# Fitting a minibinder to the sheet of PduA

A glutamate lies on one strand of PduA, a negative charge with valines and a leucine for neighbours. This mixed surface, together with an adjoining loop and short helix, is the site for a 63-residue helical minibinder. The target is the propanediol utilization polyhedral body protein PduA of the Klebsiella/Raoultella group. Nothing here is measured in the laboratory: every structure is predicted, and every effect is judged by computation.

Target sequence: MKSLGVIETRGLVAAVQAVDAACKSAGVSCIGYRKVGSGLVSVCFEGEISAIHTAIERGVAVAALIDPQVKSLTIARPERSVVDALSTLKGRPPRAERCRAA

Starting binder: MSEAEARARLERLFAENPKYRQIAEHVMNLSPEELEILRNMLEGKPGIARVISLLIAIKRAQQ

Predicted starting complex, target first:
Amino acid sequence: MKSLGVIETRGLVAAVQAVDAACKSAGVSCIGYRKVGSGLVSVCFEGEISAIHTAIERGVAVAALIDPQVKSLTIARPERSVVDALSTLKGRPPRAERCRAA
Amino acid sequence: MSEAEARARLERLFAENPKYRQIAEHVMNLSPEELEILRNMLEGKPGIARVISLLIAIKRAQQ
Repeated sequence: MKSLGVIETRGLVAAVQAVDAACKSAGVSCIGYRKVGSGLVSVCFEGEISAIHTAIERGVAVAALIDPQVKSLTIARPERSVVDALSTLKGRPPRAERCRAA
Repeated sequence: MSEAEARARLERLFAENPKYRQIAEHVMNLSPEELEILRNMLEGKPGIARVISLLIAIKRAQQ
């Protein structure tokens, strides 16, 4: 069961940098992003728990250079009901399709 | 809102939608800040977002 990670930034620029850094640092896939109001952008990743931790750590570190109040969360091996709730995210990664296209 | 009031509202939502209890139990260990991130991503699911808001209220009442 794959794990989920989320990075929340103020502004799209920080989010793009976070996605780029996260996906380059570990074997995770960006499964969606969303402008969540008040200028906040959230991006969601899936992968093995260790890869998620690495990706979040790196993405947050890079995003923090632009948005010092960047936040994140990790959900290890989420139950299907949680995955289904989050699967309603409809946005694409900020760099168009997915981390690989970056 | 008091912890007792938030829990009562949660139990009502759980009775109306048993799936919400499963979700709440799975994410209840997250911090209030983490729960806010999760809630923000659920703008298309107001029922689940309400569950998360009540969890946040409970956790902050316990501080």

In the starting model, binder helix 3 crosses the target's sheet. Its Ile37 rests against target Val6, Glu8 and Lys71 to Leu73, its Asn40 hydrogen-bonds to Glu8, and its Met41 reaches Val6, Ser42 and Leu89. Binder helix 2 meets the target's loop at Pro78 and Glu79, while binder Leu38, Leu42 and Ile48 lie along the short target helix at Ala85 and Leu86.

Each candidate is made from the best design so far, called the template, and compared with it. All substitutions are in the binder.

## The central helix and the target's loop

Glu36Thr is expected to make little difference. Binder Glu36, in helix 3, only grazes target Lys71, and threonine makes no lasting contact. Binder Glu33 picks up a salt bridge to that lysine, while Glu43 loses its own to target Arg34. These changes may offset each other, and the template is unchanged.

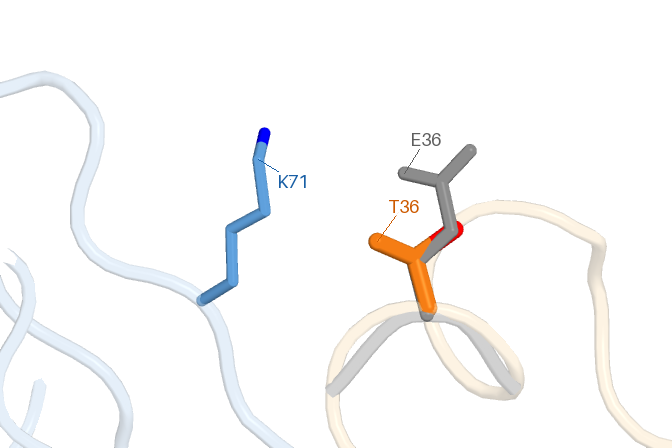
Glu36Thr near target Lys71, with the old side chain in gray, the new one in orange and target residues in blue. Throughout, dashed lines are the polar contacts of just the one model drawn; the text goes by what most predictions agree on, which may be fewer bonds.

Asn40Glu is expected to hurt. Binder Asn40 hydrogen-bonds to target Glu8 and leans on target Val36, but with glutamate the complex cannot be modelled reliably. Repulsion is a likely cause, since an amide that can donate a hydrogen bond gives way to a carboxylate facing another carboxylate. Asparagine stays.

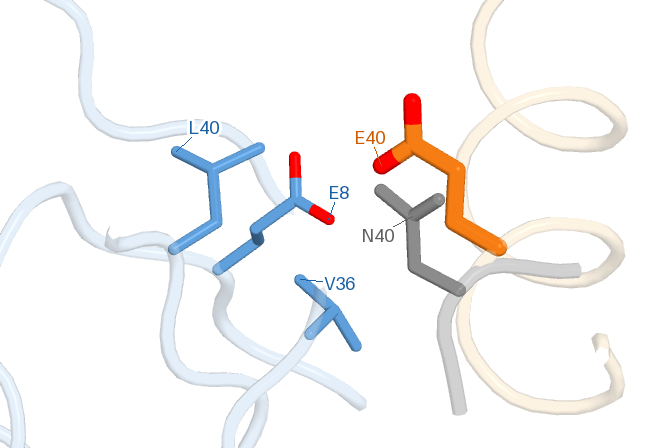
Asn40Glu with target Glu8, Val36 and Leu40.

With His26Asn, the candidate is expected to be a stronger binder. The histidine, in helix 2, touches target Pro78, Glu79 and Val82 and hydrogen-bonds to the backbone of Glu79. Asparagine gives up Val82 but keeps the rest and adds a bond to the backbone of target Arg77. A compact amide probably suits the exposed main chain of this loop. Although binder Ile48 loses touch with target Ala85, this candidate becomes the template.

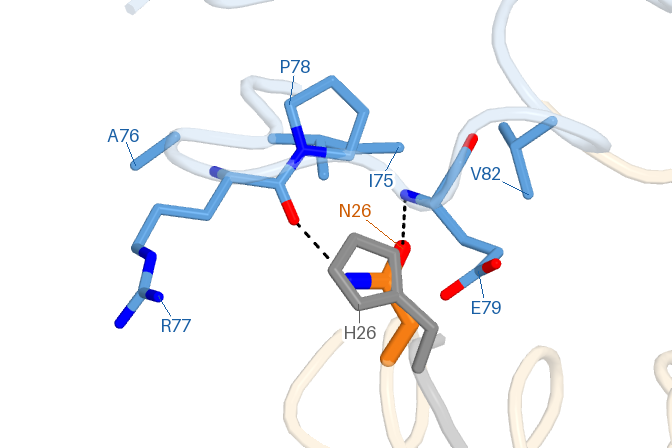
His26Asn beside target Arg77, Pro78, Glu79 and Val82.

## The binder's loop after helix 3

Glu43Leu is expected neither to help nor to hurt. In the template's model, binder Glu43 only brushes target Arg34 and Val36, and leucine settles against neither. The hydrogen bond from binder Asn40 to target Glu8 also disappears at no apparent cost, a hint that it is dispensable. The substitution is not kept.

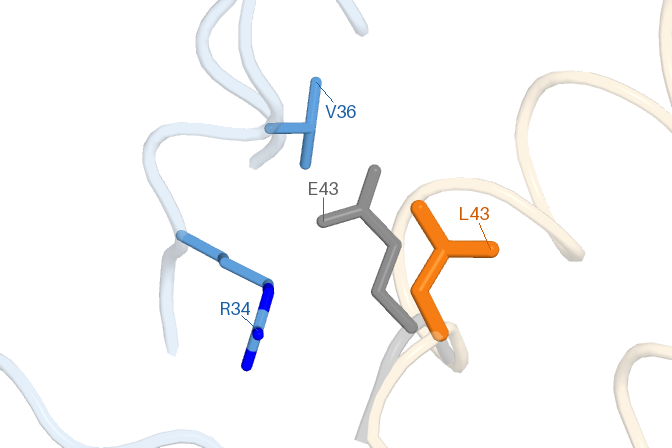
Glu43Leu near target Arg34 and Val36.

Lys45Tyr is expected to leave binding about where it is. Both side chains rest on target Ala85, so the aromatic ring finds no new partner, and binder Leu42 loses contact with target Leu86. Position 45 appears indifferent to this change in chemistry, and the template keeps lysine.

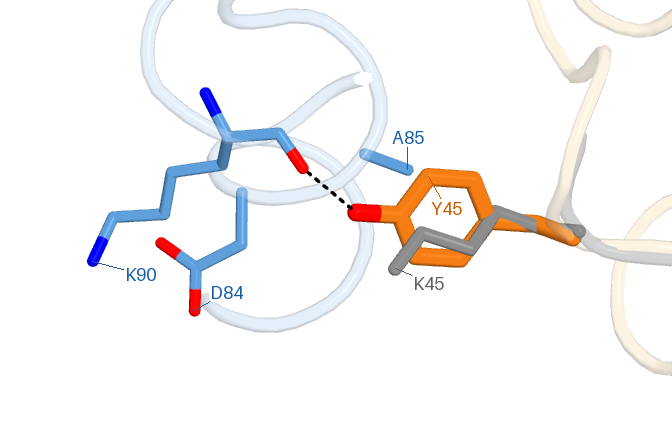
Lys45Tyr with target Asp84, Ala85 and Lys90.

## The face of the sheet and its flank

The Ile37Phe candidate is expected to be a weaker binder. Isoleucine spans target Val6, Glu8, Lys71, Ser72 and Leu73, whereas phenylalanine retains only Lys71 and Leu73. Helix 2 changes its contacts too: binder Ile23 trades target Ser81 for Glu79 and Val27 reaches Ile75, but Asn26 loses Pro78 and its bond to the Glu79 backbone. The ring is probably too bulky for the space against the sheet, and it is set aside.

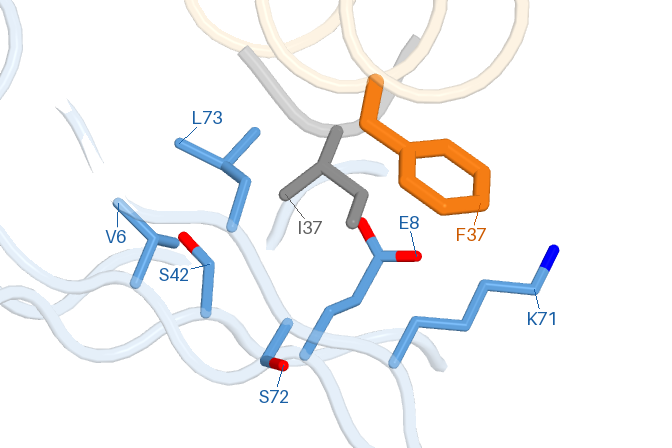
Ile37Phe among target Val6, Glu8, Lys71, Ser72 and Leu73.

Together, Lys19Ile, Asn26Tyr and Glu43Leu are expected to hurt. In the template, binder Lys19 lies against target Ser81, Asn26 bonds to the backbone of Arg77 and Glu79, and Glu43 is marginal. The candidate has no dependable binding arrangement. Because Glu43Leu alone is neutral, suspicion falls on the helix 2 substitutions, perhaps the replacement of a small amide by a large ring, but their effects cannot be separated. None is kept.

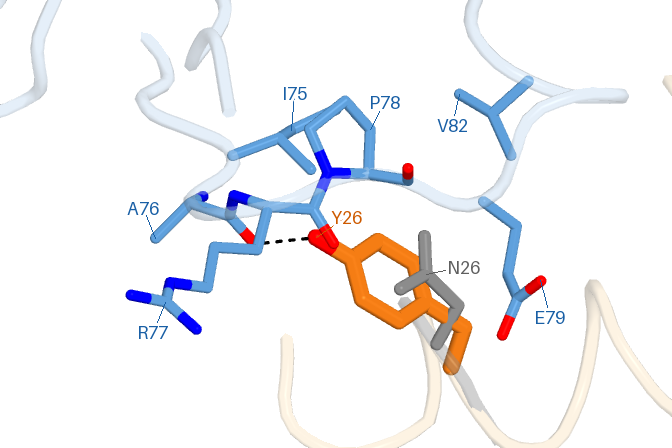
Asn26Tyr beside target Arg77, Pro78, Glu79 and Val82.

Glu34Met is expected to hurt badly. Binder Glu34, in helix 3, lies against target Leu73, which might seem a natural partner for methionine, yet the prediction no longer places the binder with any certainty. That contact does not explain so large a loss. One possibility is that the position needs a polar tip as well as a stem that can rest on leucine. The template retains glutamate.

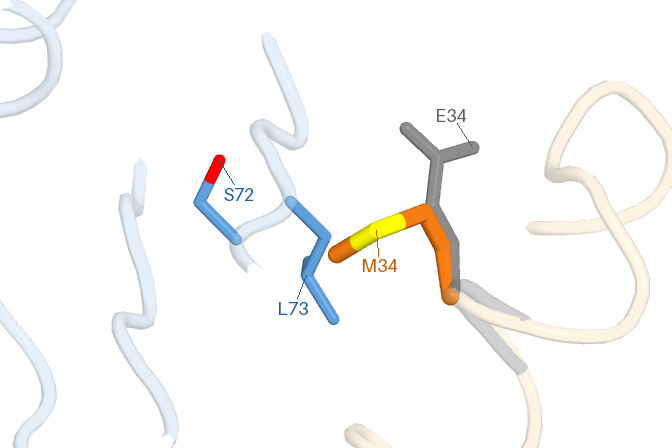
Glu34Met, laid onto the earlier design's pose, with target Ser72 and Leu73.

Combining Ile23Arg with Val27Lys gives a candidate that is expected to bind more weakly. Binder Ile23 sits against target Ser81 and Val82, and Val27 lies just within reach of Ile75 and Val82. With both replaced, no convincing complex emerges. Long, charged side chains plausibly suit this largely nonpolar patch poorly, though either substitution could be responsible. Both are dropped.

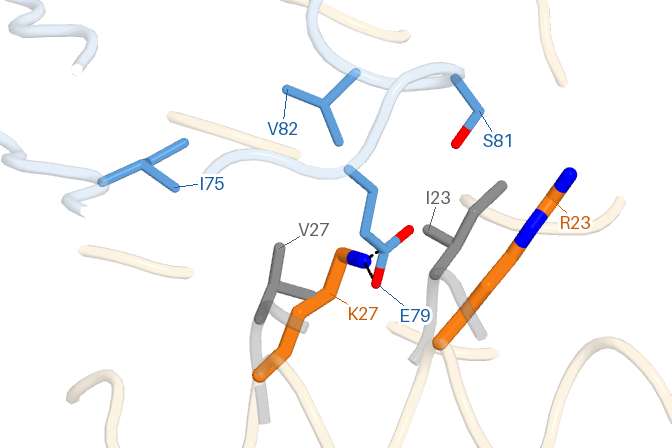
Ile23Arg and Val27Lys with target Ile75, Glu79, Ser81 and Val82.

Leu30Phe paired with Asn40Gln is expected to hurt. Binder Leu30, in the loop before helix 3, touches target Ile75, while Asn40 meets target Glu8 and Val36. Both replacements are larger, and the binder's position on the target becomes uncertain. Crowding at either place is conceivable, but this candidate cannot show which. The template stands.

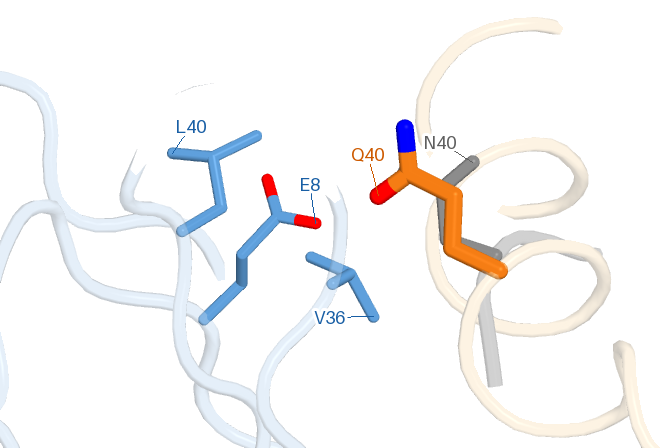
Asn40Gln with target Glu8, Val36 and Leu40.

Ile37Val is expected to help. Valine, shorter by one carbon, gives up target Ser72 but still meets Val6, Glu8, Lys71 and Leu73. No new contact accounts for the gain. Taken with the phenylalanine result, it suggests that space is tight and that a smaller side chain lets helix 3 sit more comfortably on the sheet. Val37 enters the template.

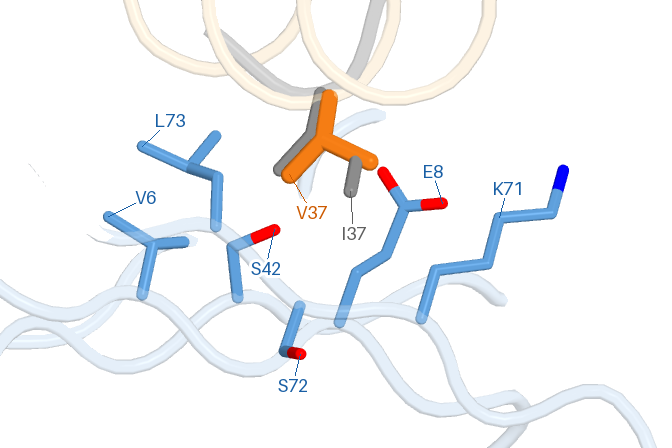
Ile37Val among target Val6, Glu8, Lys71, Ser72 and Leu73.

For Glu34Gln, no appreciable change is expected. Glutamine stays against target Leu73 and adds a hydrogen bond to the backbone of Ser72, while binder Val37 loses contact with target Val6. Since glutamine is tolerated where methionine is not, polarity seems to matter more than negative charge. The template remains as it is.

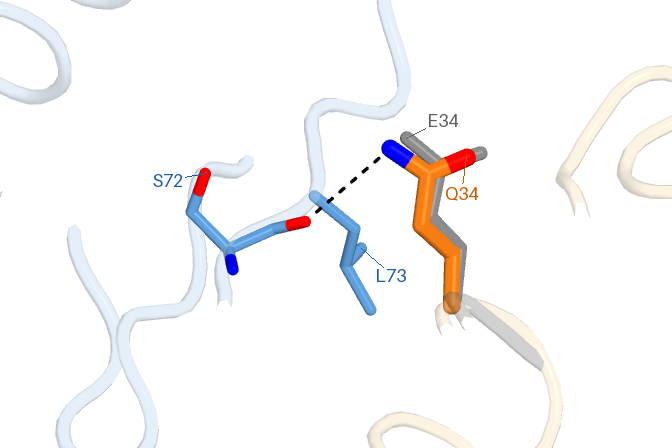
Glu34Gln beside target Ser72 and Leu73.

## Around the rim of the interface

The candidate carrying Leu42Ile and Glu43Gln is expected to be a stronger binder. Isoleucine rests on target Ala85, as leucine does. Glutamine still lies against target Arg34 but gives up the salt bridge that glutamate forms in this template's model. Nearer the centre, binder Leu38 gains target Ile75 and Met41 gains Cys44. The benefit may come from this closer nonpolar packing, though neither substitution can be credited alone. Both pass into the template.

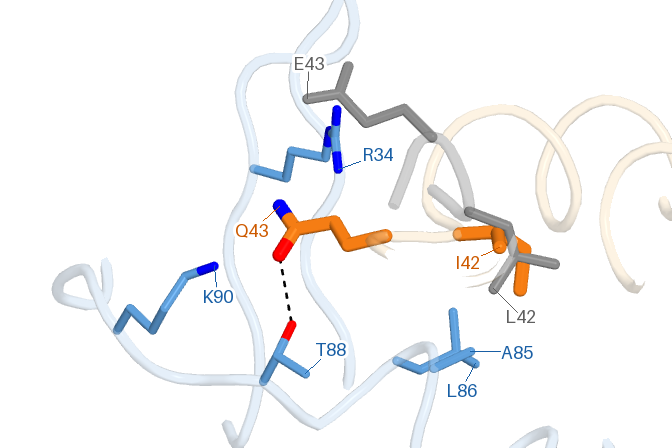
Leu42Ile and Glu43Gln with target Arg34, Ala85 and Leu86.

Asn26Glu, Glu34Gln and Gln43Arg are expected to help as a group. Binder Glu26 lies along target Arg77, Pro78 and Glu79, keeping the bond to the Glu79 backbone but not the one to Arg77. Binder Gln34 again bonds to the backbone of Ser72. Binder Arg43 rests against target Arg34, bringing positive charges together, which would ordinarily be unfavorable.

Elsewhere, binder Ile23, Val27 and Leu30 gain contacts with target Val82, Ile75 and Leu73, respectively, while Val37 loses Val6 and Asn40 loses its bond to Glu8. Better nonpolar contact along helix 2 may outweigh these costs. The individual contributions are unresolved, although Glu34Gln is neutral by itself on an earlier template. All three are carried forward.

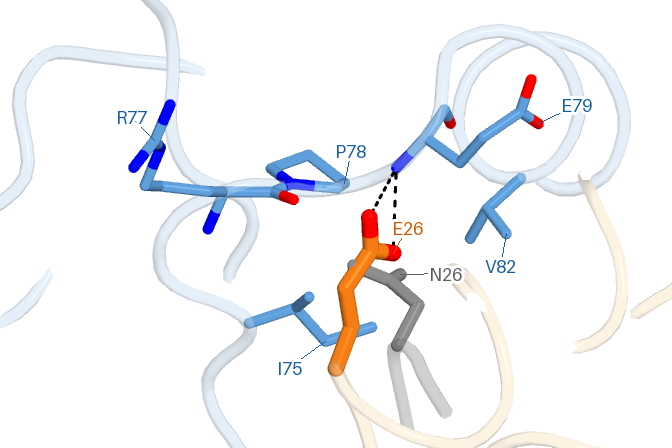
Asn26Glu with target Ile75, Arg77, Pro78 and Glu79.

Leu54Asn is expected to have little effect. This position in helix 4 makes no persistent contact with the target as either residue, and the only loss is between binder Leu38 and target Leu73. The outcome fits a position outside the interface, and leucine stays.

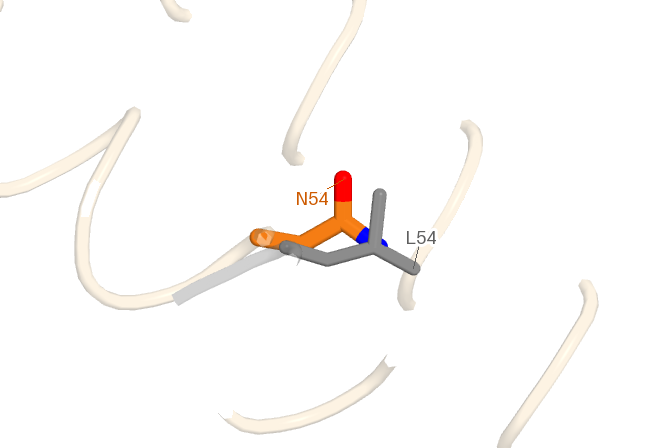
Leu54Asn, with no target residue close enough to be drawn.

On its own, Leu30Phe is expected to give a weaker binder. Leucine touches target Leu73, and phenylalanine reaches both Leu73 and Ile75. Its neighbours lose ground, however: binder Glu26 parts from target Arg77, Val27 from Ile75 and Gln34 from Leu73. The ring seems to win its extra contact by displacing them, which may also contribute to the earlier result with Asn40Gln. Leu30 is retained.

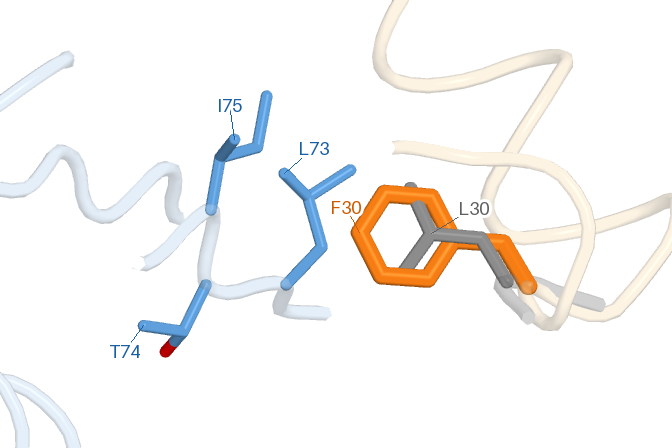
Leu30Phe against target Leu73, Thr74 and Ile75.

Gln22Tyr is expected to help. Glutamine, in helix 2, rests against target Glu79. Tyrosine preserves that contact and adds a hydrogen bond to the backbone of Arg77, presumably through its hydroxyl. Binder Glu26 exchanges its packing against Glu79 for contact with Ile75. The longer reach of tyrosine may let it satisfy a backbone group that glutamine misses, and this candidate becomes the template.

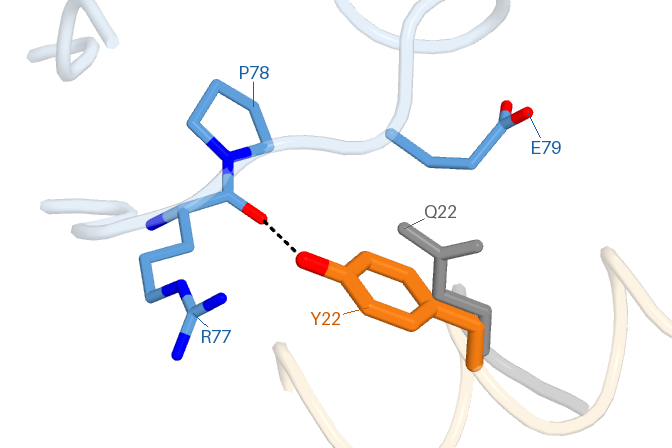
Gln22Tyr beside target Arg77, Pro78 and Glu79.

## The whole interface

The Gln22Tyr candidate is the best design overall. Relative to the start, it carries Gln22Tyr, His26Glu, Glu34Gln, Ile37Val, Leu42Ile and Glu43Arg. It is expected to be a much stronger binder, and its interface is predicted with confidence.

Final binder: MSEAEARARLERLFAENPKYRYIAEEVMNLSPEQLEVLRNMIRGKPGIARVISLLIAIKRAQQ

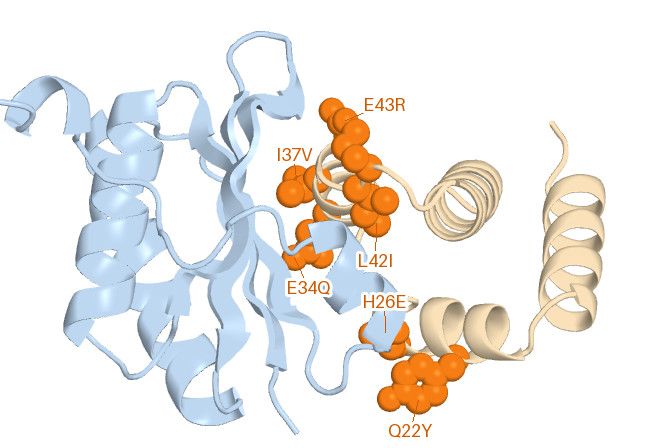
The final complex, with the target in pale blue, the binder in pale orange and side chains that differ from the start as orange spheres.

The predictions favor a core of aliphatic side chains. Binder Ile23, Val27, Leu30 and Leu38 together cover target Leu73, Ile75, Val82 and Leu86. Met41, which is never varied, lies across the sheet from target Gly32 and Tyr33 to Ser42, Val43 and Cys44, and forms a backbone hydrogen bond with Arg34. Position 37 does best with a small branched residue, valine, over target Glu8, Lys71 and Leu73.

Around that core, the predictions favor polar groups that reach the target's backbone: tyrosine at binder position 22 for Arg77, asparagine or glutamate at 26 for Glu79, and glutamine at 34 for Ser72, though glutamate serves about equally there. Asparagine remains the preferred choice at 40. Positions 36, 43, 45 and 54 tolerate the changes tried, and the salt bridge to target Arg34 appears unnecessary.

The choices to avoid, on these predictions, are phenylalanine at binder positions 30 and 37, glutamate at 40 facing target Glu8, positive charges placed together at 23 and 27, and above all methionine at 34.